Student: The target is a eukaryotic nucleoside diphosphate kinase: MEGLVLQMCLGNGFSGALAIPAAVYMLQEQEVHAAQMEQTFIAIKPDGVQRGLISEIVSRFERKGFKLVAIKVVVPSKEFAQKHYHDLKERPFFNGLCDFLSSGPVIAMVWEGEGVIKYGRKLIGATDPQKSEPGTIRGDLAVVVGRNIIHGSDGPETAKDEINLWFKPEDLVSYSSNAEKWIYGE

The starting design is a 63-residue minibinder: MTEEEVKELANEILQKFFEKNPGADPSDIREVDVEINGRTFEFDFESLEEFEEKIIEVARELA

This is the structural model for those sequences.
Amino acid sequence: MEGLVLQMCLGNGFSGALAIPAAVYMLQEQEVHAAQMEQTFIAIKPDGVQRGLISEIVSRFERKGFKLVAIKVVVPSKEFAQKHYHDLKERPFFNGLCDFLSSGPVIAMVWEGEGVIKYGRKLIGATDPQKSEPGTIRGDLAVVVGRNIIHGSDGPETAKDEINLWFKPEDLVSYSSNAEKWIYGE
Amino acid sequence: MTEEEVKELANEILQKFFEKNPGADPSDIREVDVEINGRTFEFDFESLEEFEEKIIEVARELA
């Protein structure tokens, strides 16, 4: 890049030759890291929040080795719930879904880690808590289908859409955990 | 039954399921039992689309 040669003549901290390779390296490393680290959307629904299950649920994701990169408490508006369920707007049960999601506080979260989408669903368990294995969130903490306390994205496309709906890009933090080499063996 | 009548029956079954279970989330629904005409059907699926396909199959058998 011939344009950066001009920066080498300035005496105030521009290192044009070093800046070009470092910038390219940082961009490449950032892209590779983002492409390798999967993210999922996890929500503790109004029933889970009202039952006081937030800390227990968060601890299970942390103990598996997943990294929390966003979290907030919110009471969704009905209009926001309609955006969340937009693909279902023509279904007869659409209003009931939106009413429930907007009926109380929700803890919205983004979790990051290898295989977090599929494994997040394993941590959660089956939709029917009575069919969920012991050790899963629903198997240990829920009783009936209509009050199954938690939501997790069911695939990569859904995870991307739900994260983008519930969070702004600046709400997600980027950081290295001190535990990463003990979890992944780097 | 015609295919339209099968789909209408399947939609009624789905509507009753979510009306009875307003906290169930269609975007992570899987592995539920549904009672239809006093019979319990056990479904193992990974998405709402698969659930709908299974319900349509049952509606066809009931016809």

What is the site like?

Tutor: It combines the target's aromatic and aliphatic residues, such as Y85, F93 and V145, with H151, basic residues such as R91, R121, K131 and R138, and acids such as D128 and E162. All structures and binding changes here are computed predictions, not measurements. The starting design has no reliable placement on the target.

Student: Is the binder weaker or stronger with P26->G?

Tutor: Weaker, by prediction. Glycine probably loosens a loop that proline stiffens, but neither version docks convincingly, so contacts cannot confirm that.

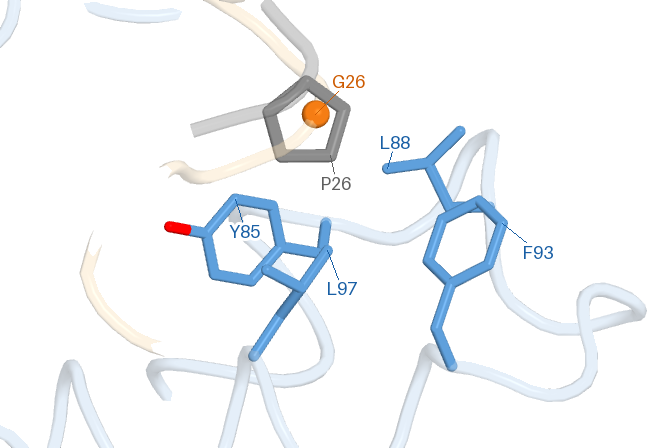
P26->G near target Y85, L88, F93 and L97, with the old side chain gray, the new one orange and target residues blue. In every panel, a dashed line is a polar contact in that particular model; the discussion ignores those that don't recur across predictions.

Student: How would you categorise E19->M/A24->V/E42->D?

Tutor: As affinity-enhancing in the model, and it becomes the best design so far. A defined pose appears. M19, in the first helix, rests against target F93, loop residue V24 meets target T127 and V145, and D42, in the second strand, forms a salt bridge with target K131. Nonpolar side chains plausibly suit the first two patches, but this mutant cannot apportion the credit.

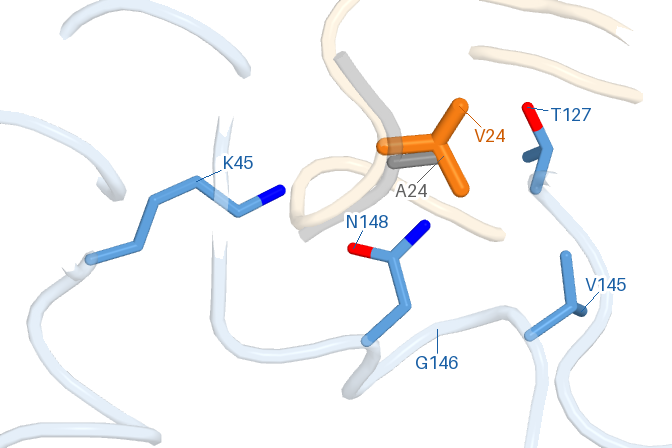
A24->V with target K45, T127, V145, G146 and N148.

Student: Does S27->K make a better, worse or equivalent binder?

Tutor: A better one, as predicted, and it is kept. The loop serine only grazed the target. Lysine lies along target H84 and Y85, hydrogen-bonds to the H84 backbone and pairs with E162. Its length and positive tip appear to suit an acid flanked by rings.

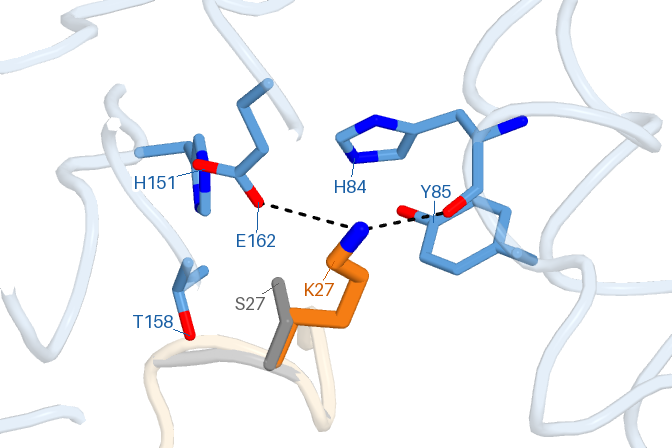
S27->K with target H84, Y85, H151, T158 and E162.

Student: Following V24->G, how does binding compare with the best design so far?

Tutor: It is predicted to be far worse. Valine sat against target T127 and V145, whereas glycine scarcely reaches its neighbours. Binder F17 and N21 now meet V145, but apparently cannot replace a nonpolar side chain here.

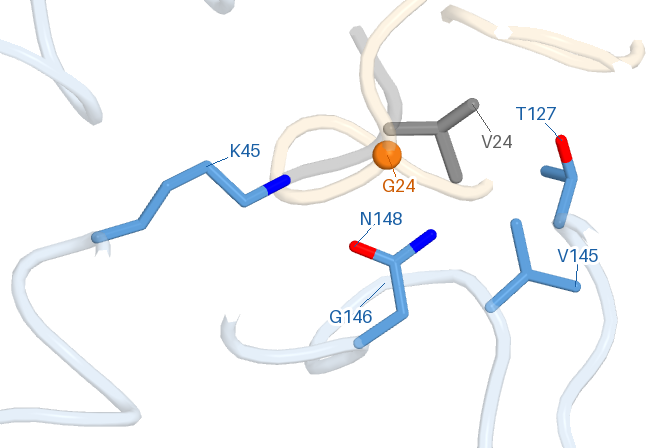
V24->G with target K45, T127, V145, G146 and N148.

Student: Would E31->W make binding worse or better?

Tutor: Much worse, the model suggests. Both residues lean on target A126 from the loop, and binder F43 loses a backbone hydrogen bond to target K131. Removing an acid near that lysine may hurt, though the contacts explain little.

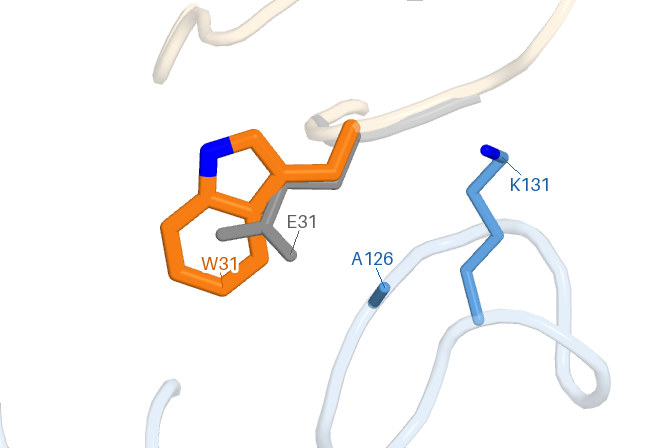
E31->W with target A126 and K131.

Student: Weaker or stronger with D25->K/V32->Q/S47->A?

Tutor: Far weaker in the prediction, with no dependable pose left. In the loop, D25 hydrogen-bonded to target Y85 and H151. V32, in the first strand, lay against target T127, while loop residue S47 only brushed target D154. Reversing the charge at 25 is a plausible culprit, but it is not isolated.

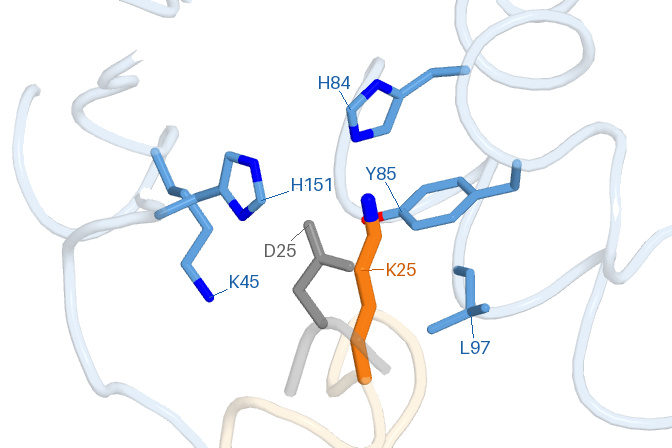
D25->K overlaid on the earlier design's pose, with target K45, H84, Y85, L97 and H151.

Student: Which category does D28->E fall into?

Tutor: Affinity-reducing, as computed. Glutamate keeps this loop position's salt bridge with target R138 but loses hydrogen bonds to target H151 and the G152 backbone. The charge is unchanged, so the extra carbon probably spoils the fit.

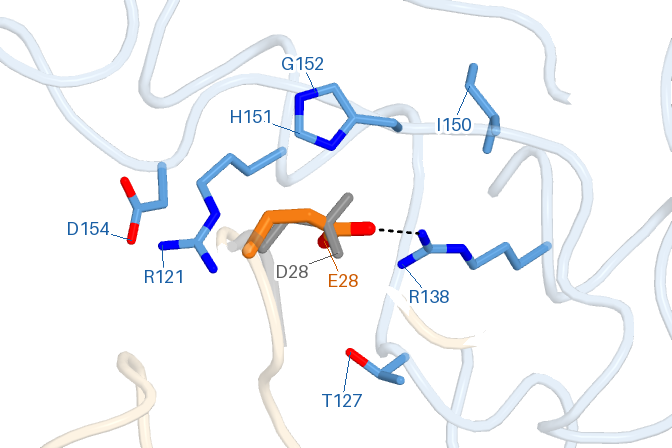
D28->E with target R121, T127, R138, H151 and G152.

Student: How do you evaluate R30->H?

Tutor: As a far worse binder, by prediction. Histidine retains the loop arginine's hydrogen bonds to target G125 and T127 and its contact with A126. Nearby contacts shift, but nothing clearly accounts for so large a drop.

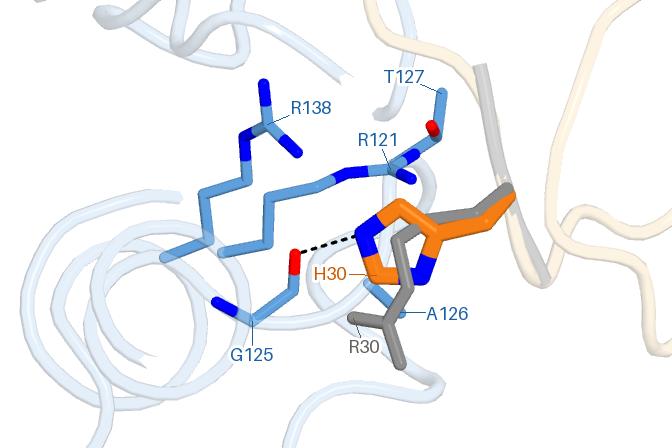
R30->H with target R121, G125, A126, T127 and R138.

Student: How does the binder compare after L14->N/D33->Q/F43->Y?

Tutor: It is expected to bind far worse. In the first helix, asparagine gives up leucine's packing against target F93. In the strands, Q33 loses the salt bridge to target K131, though it also escapes the like charge of D128, and Y43 loses a backbone hydrogen bond to K131. Two patches suffer together, so no single mutation can be blamed.

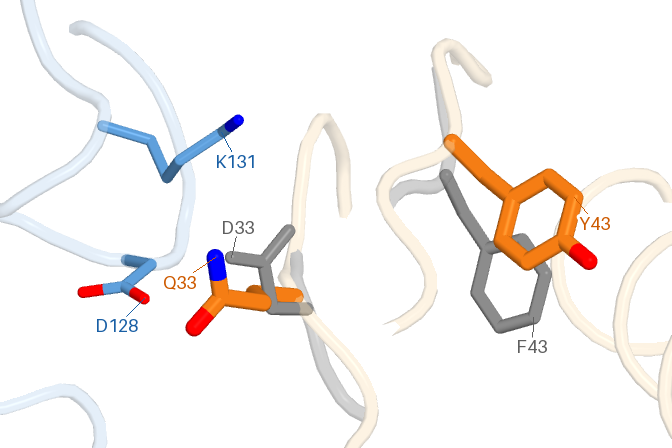
D33->Q/F43->Y with target D128 and K131.

Student: Would E52->K help or hurt?

Tutor: It hurts predicted binding badly. E52, in the second helix, formed a salt bridge with target R91. Lysine puts a positive charge there instead, probably turning attraction into repulsion.

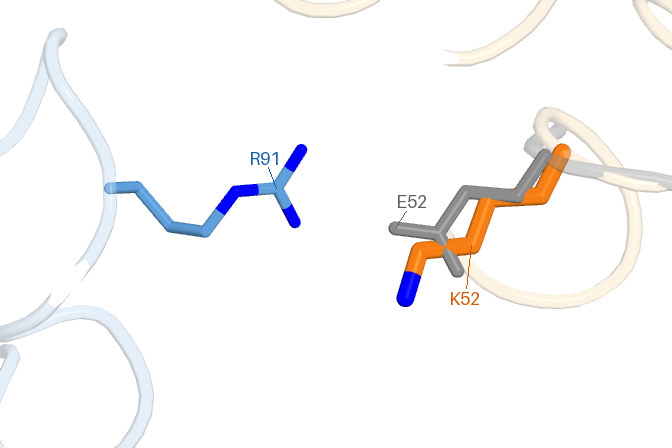
E52->K with target R91.

Student: Is R30->E weaker or stronger?

Tutor: Far weaker, says the model. Glutamate replaces the like-charge approach to target R121 with a salt bridge and keeps the backbone bonds to T127, but loses the G125 and A126 contacts. Matching charges is apparently not enough here.

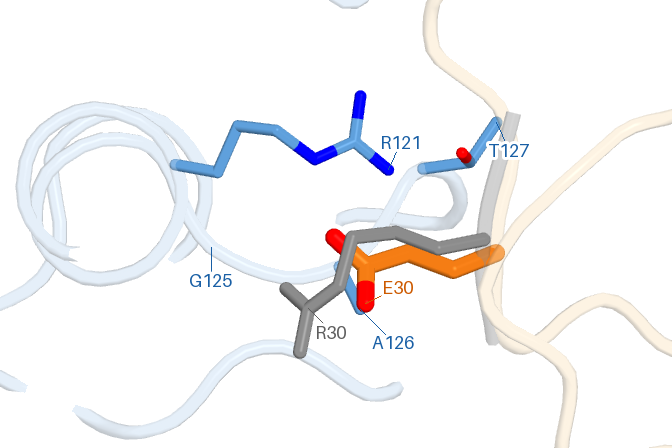
R30->E with target R121, G125, A126 and T127.

Student: And how would you classify R30->L?

Tutor: As strongly affinity-reducing in the prediction. Leucine rests against target R121 and holds the T127 backbone bonds, but also loses G125 and A126. Histidine kept those and still fared badly, so arginine's particular reach and shape may be what matters.

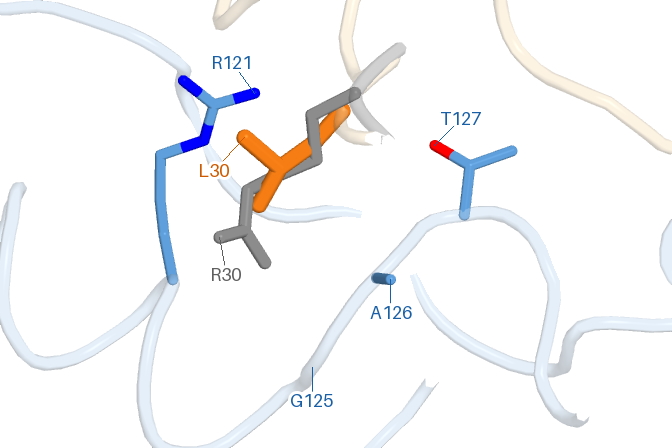
R30->L with target R121, G125, A126 and T127.

Student: Is F45->A better, worse or equivalent?

Tutor: Better, as modelled, and it becomes the best design so far. Neither side chain at this loop position makes lasting contact with the target, so the effect is presumably indirect. Binder D28 gains a salt bridge with target R121 and loses its hydrogen bond to H151, while binder I29 gains a backbone bond to R121. Similar shifts occur in poorer mutants, so they do not explain the gain.

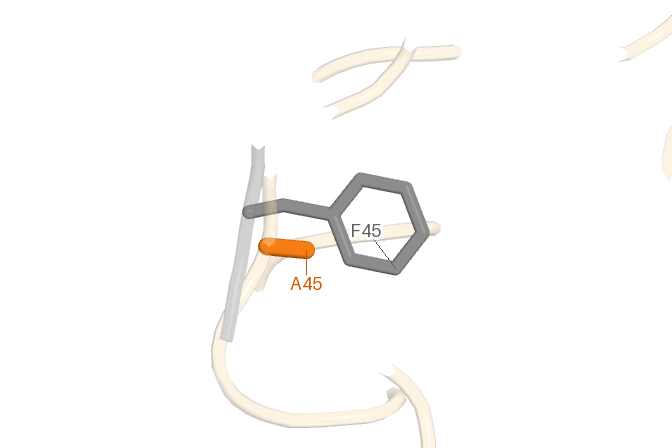
F45->A, with no target residue close enough to be drawn.

Student: How does binding compare following V32->L?

Tutor: It is predicted to be comparable, so valine stays. Both side chains sit against target T127, suggesting that this strand position tolerates a slightly larger nonpolar group.

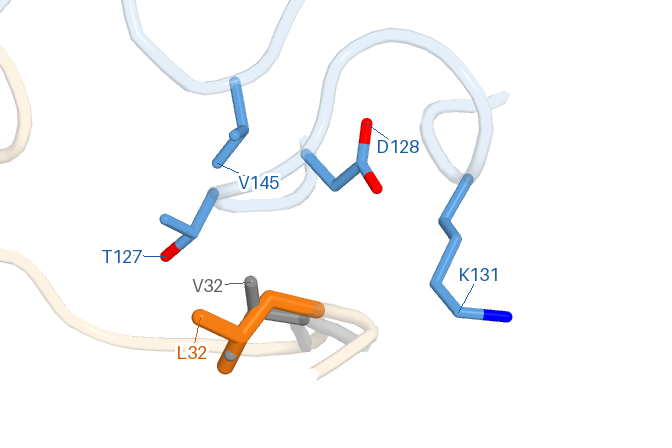
V32->L with target T127, D128, K131 and V145.

Student: Would D42->E make it worse or better?

Tutor: Neither, by prediction, so aspartate stays. Either acid pairs with target K131, although binder E31 loses its own bridge to that lysine. Since this restores the starting residue, the earlier triple mutant probably owed more to position 19 or 24.

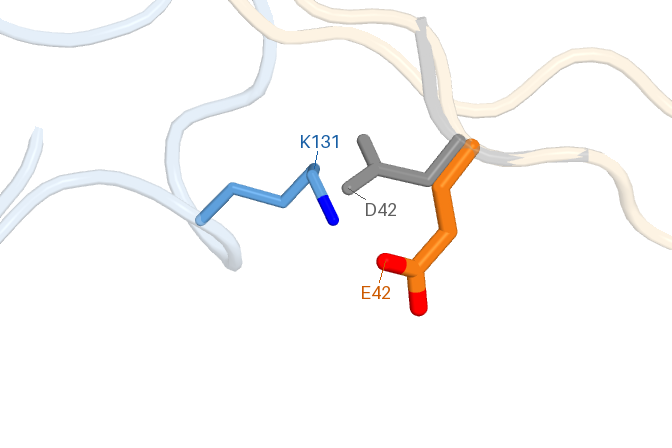
D42->E with target K131.

Student: Weaker or stronger with K27->S/I29->M/E46->Y?

Tutor: Far weaker, as computed. All three sit in loops. Serine gives up the contacts with target H84, Y85 and E162, methionine loses the backbone bond to target R121, and tyrosine trades a salt bridge with R121 for packing against R121 and D154. The earlier gain from K27 suggests its loss contributes, but the others may too.

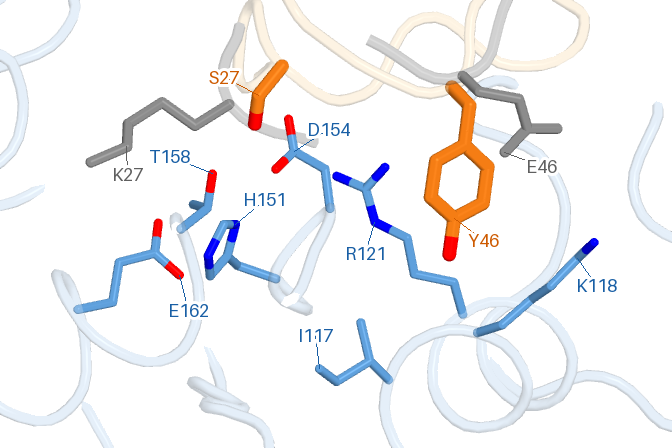
K27->S/E46->Y with target R121, H151, D154, T158 and E162.

Student: Which design is best overall?

Tutor: The one carrying E19->M/A24->V/S27->K/E42->D/F45->A. It has a confidently modelled interface and is predicted to bind far better than the start.

Its sequence is: MTEEEVKELANEILQKFFMKNPGVDPKDIREVDVEINGRTFDFDAESLEEFEEKIIEVARELA

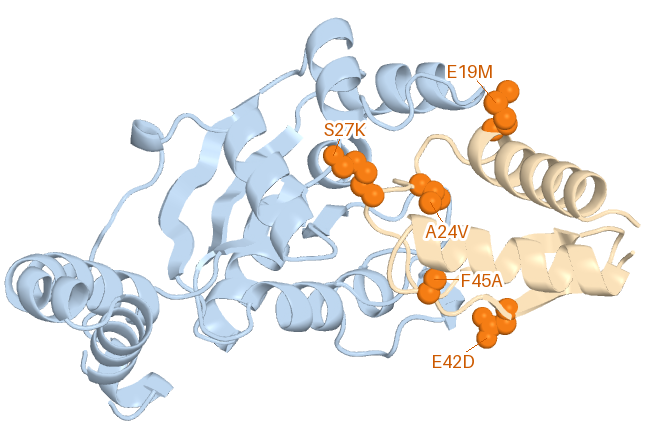
The final complex, with the target pale blue, the binder pale orange and side chains that differ from the start as orange spheres.

Student: So what does this target want from a binder?

Tutor: The predictions favor a closely fitted loop across binder positions 24 to 31. It needs a nonpolar V24 against target V145, a long, positive K27 reaching target E162, a short acid at 28 beside target R121 and R138, and arginine at 30. D25 hydrogen-bonds to target Y85 and H151, and P26 lies against target L88 and L97.

Around that loop, binder F18 and M19 cover target F93, and valine or leucine at 32 meets target T127. Acids face the target's basic residues: binder E31, D33 and either acid at 42 toward K131, E46 toward R121, and E52 toward R91. Away from the interface, alanine is favored over phenylalanine at binder position 45.

The predictions argue against glycine at 24 or 26, a longer acid at 28, tryptophan at 31, lysine at 52, and histidine, glutamate or leucine at 30, even where the swap offers a new salt bridge.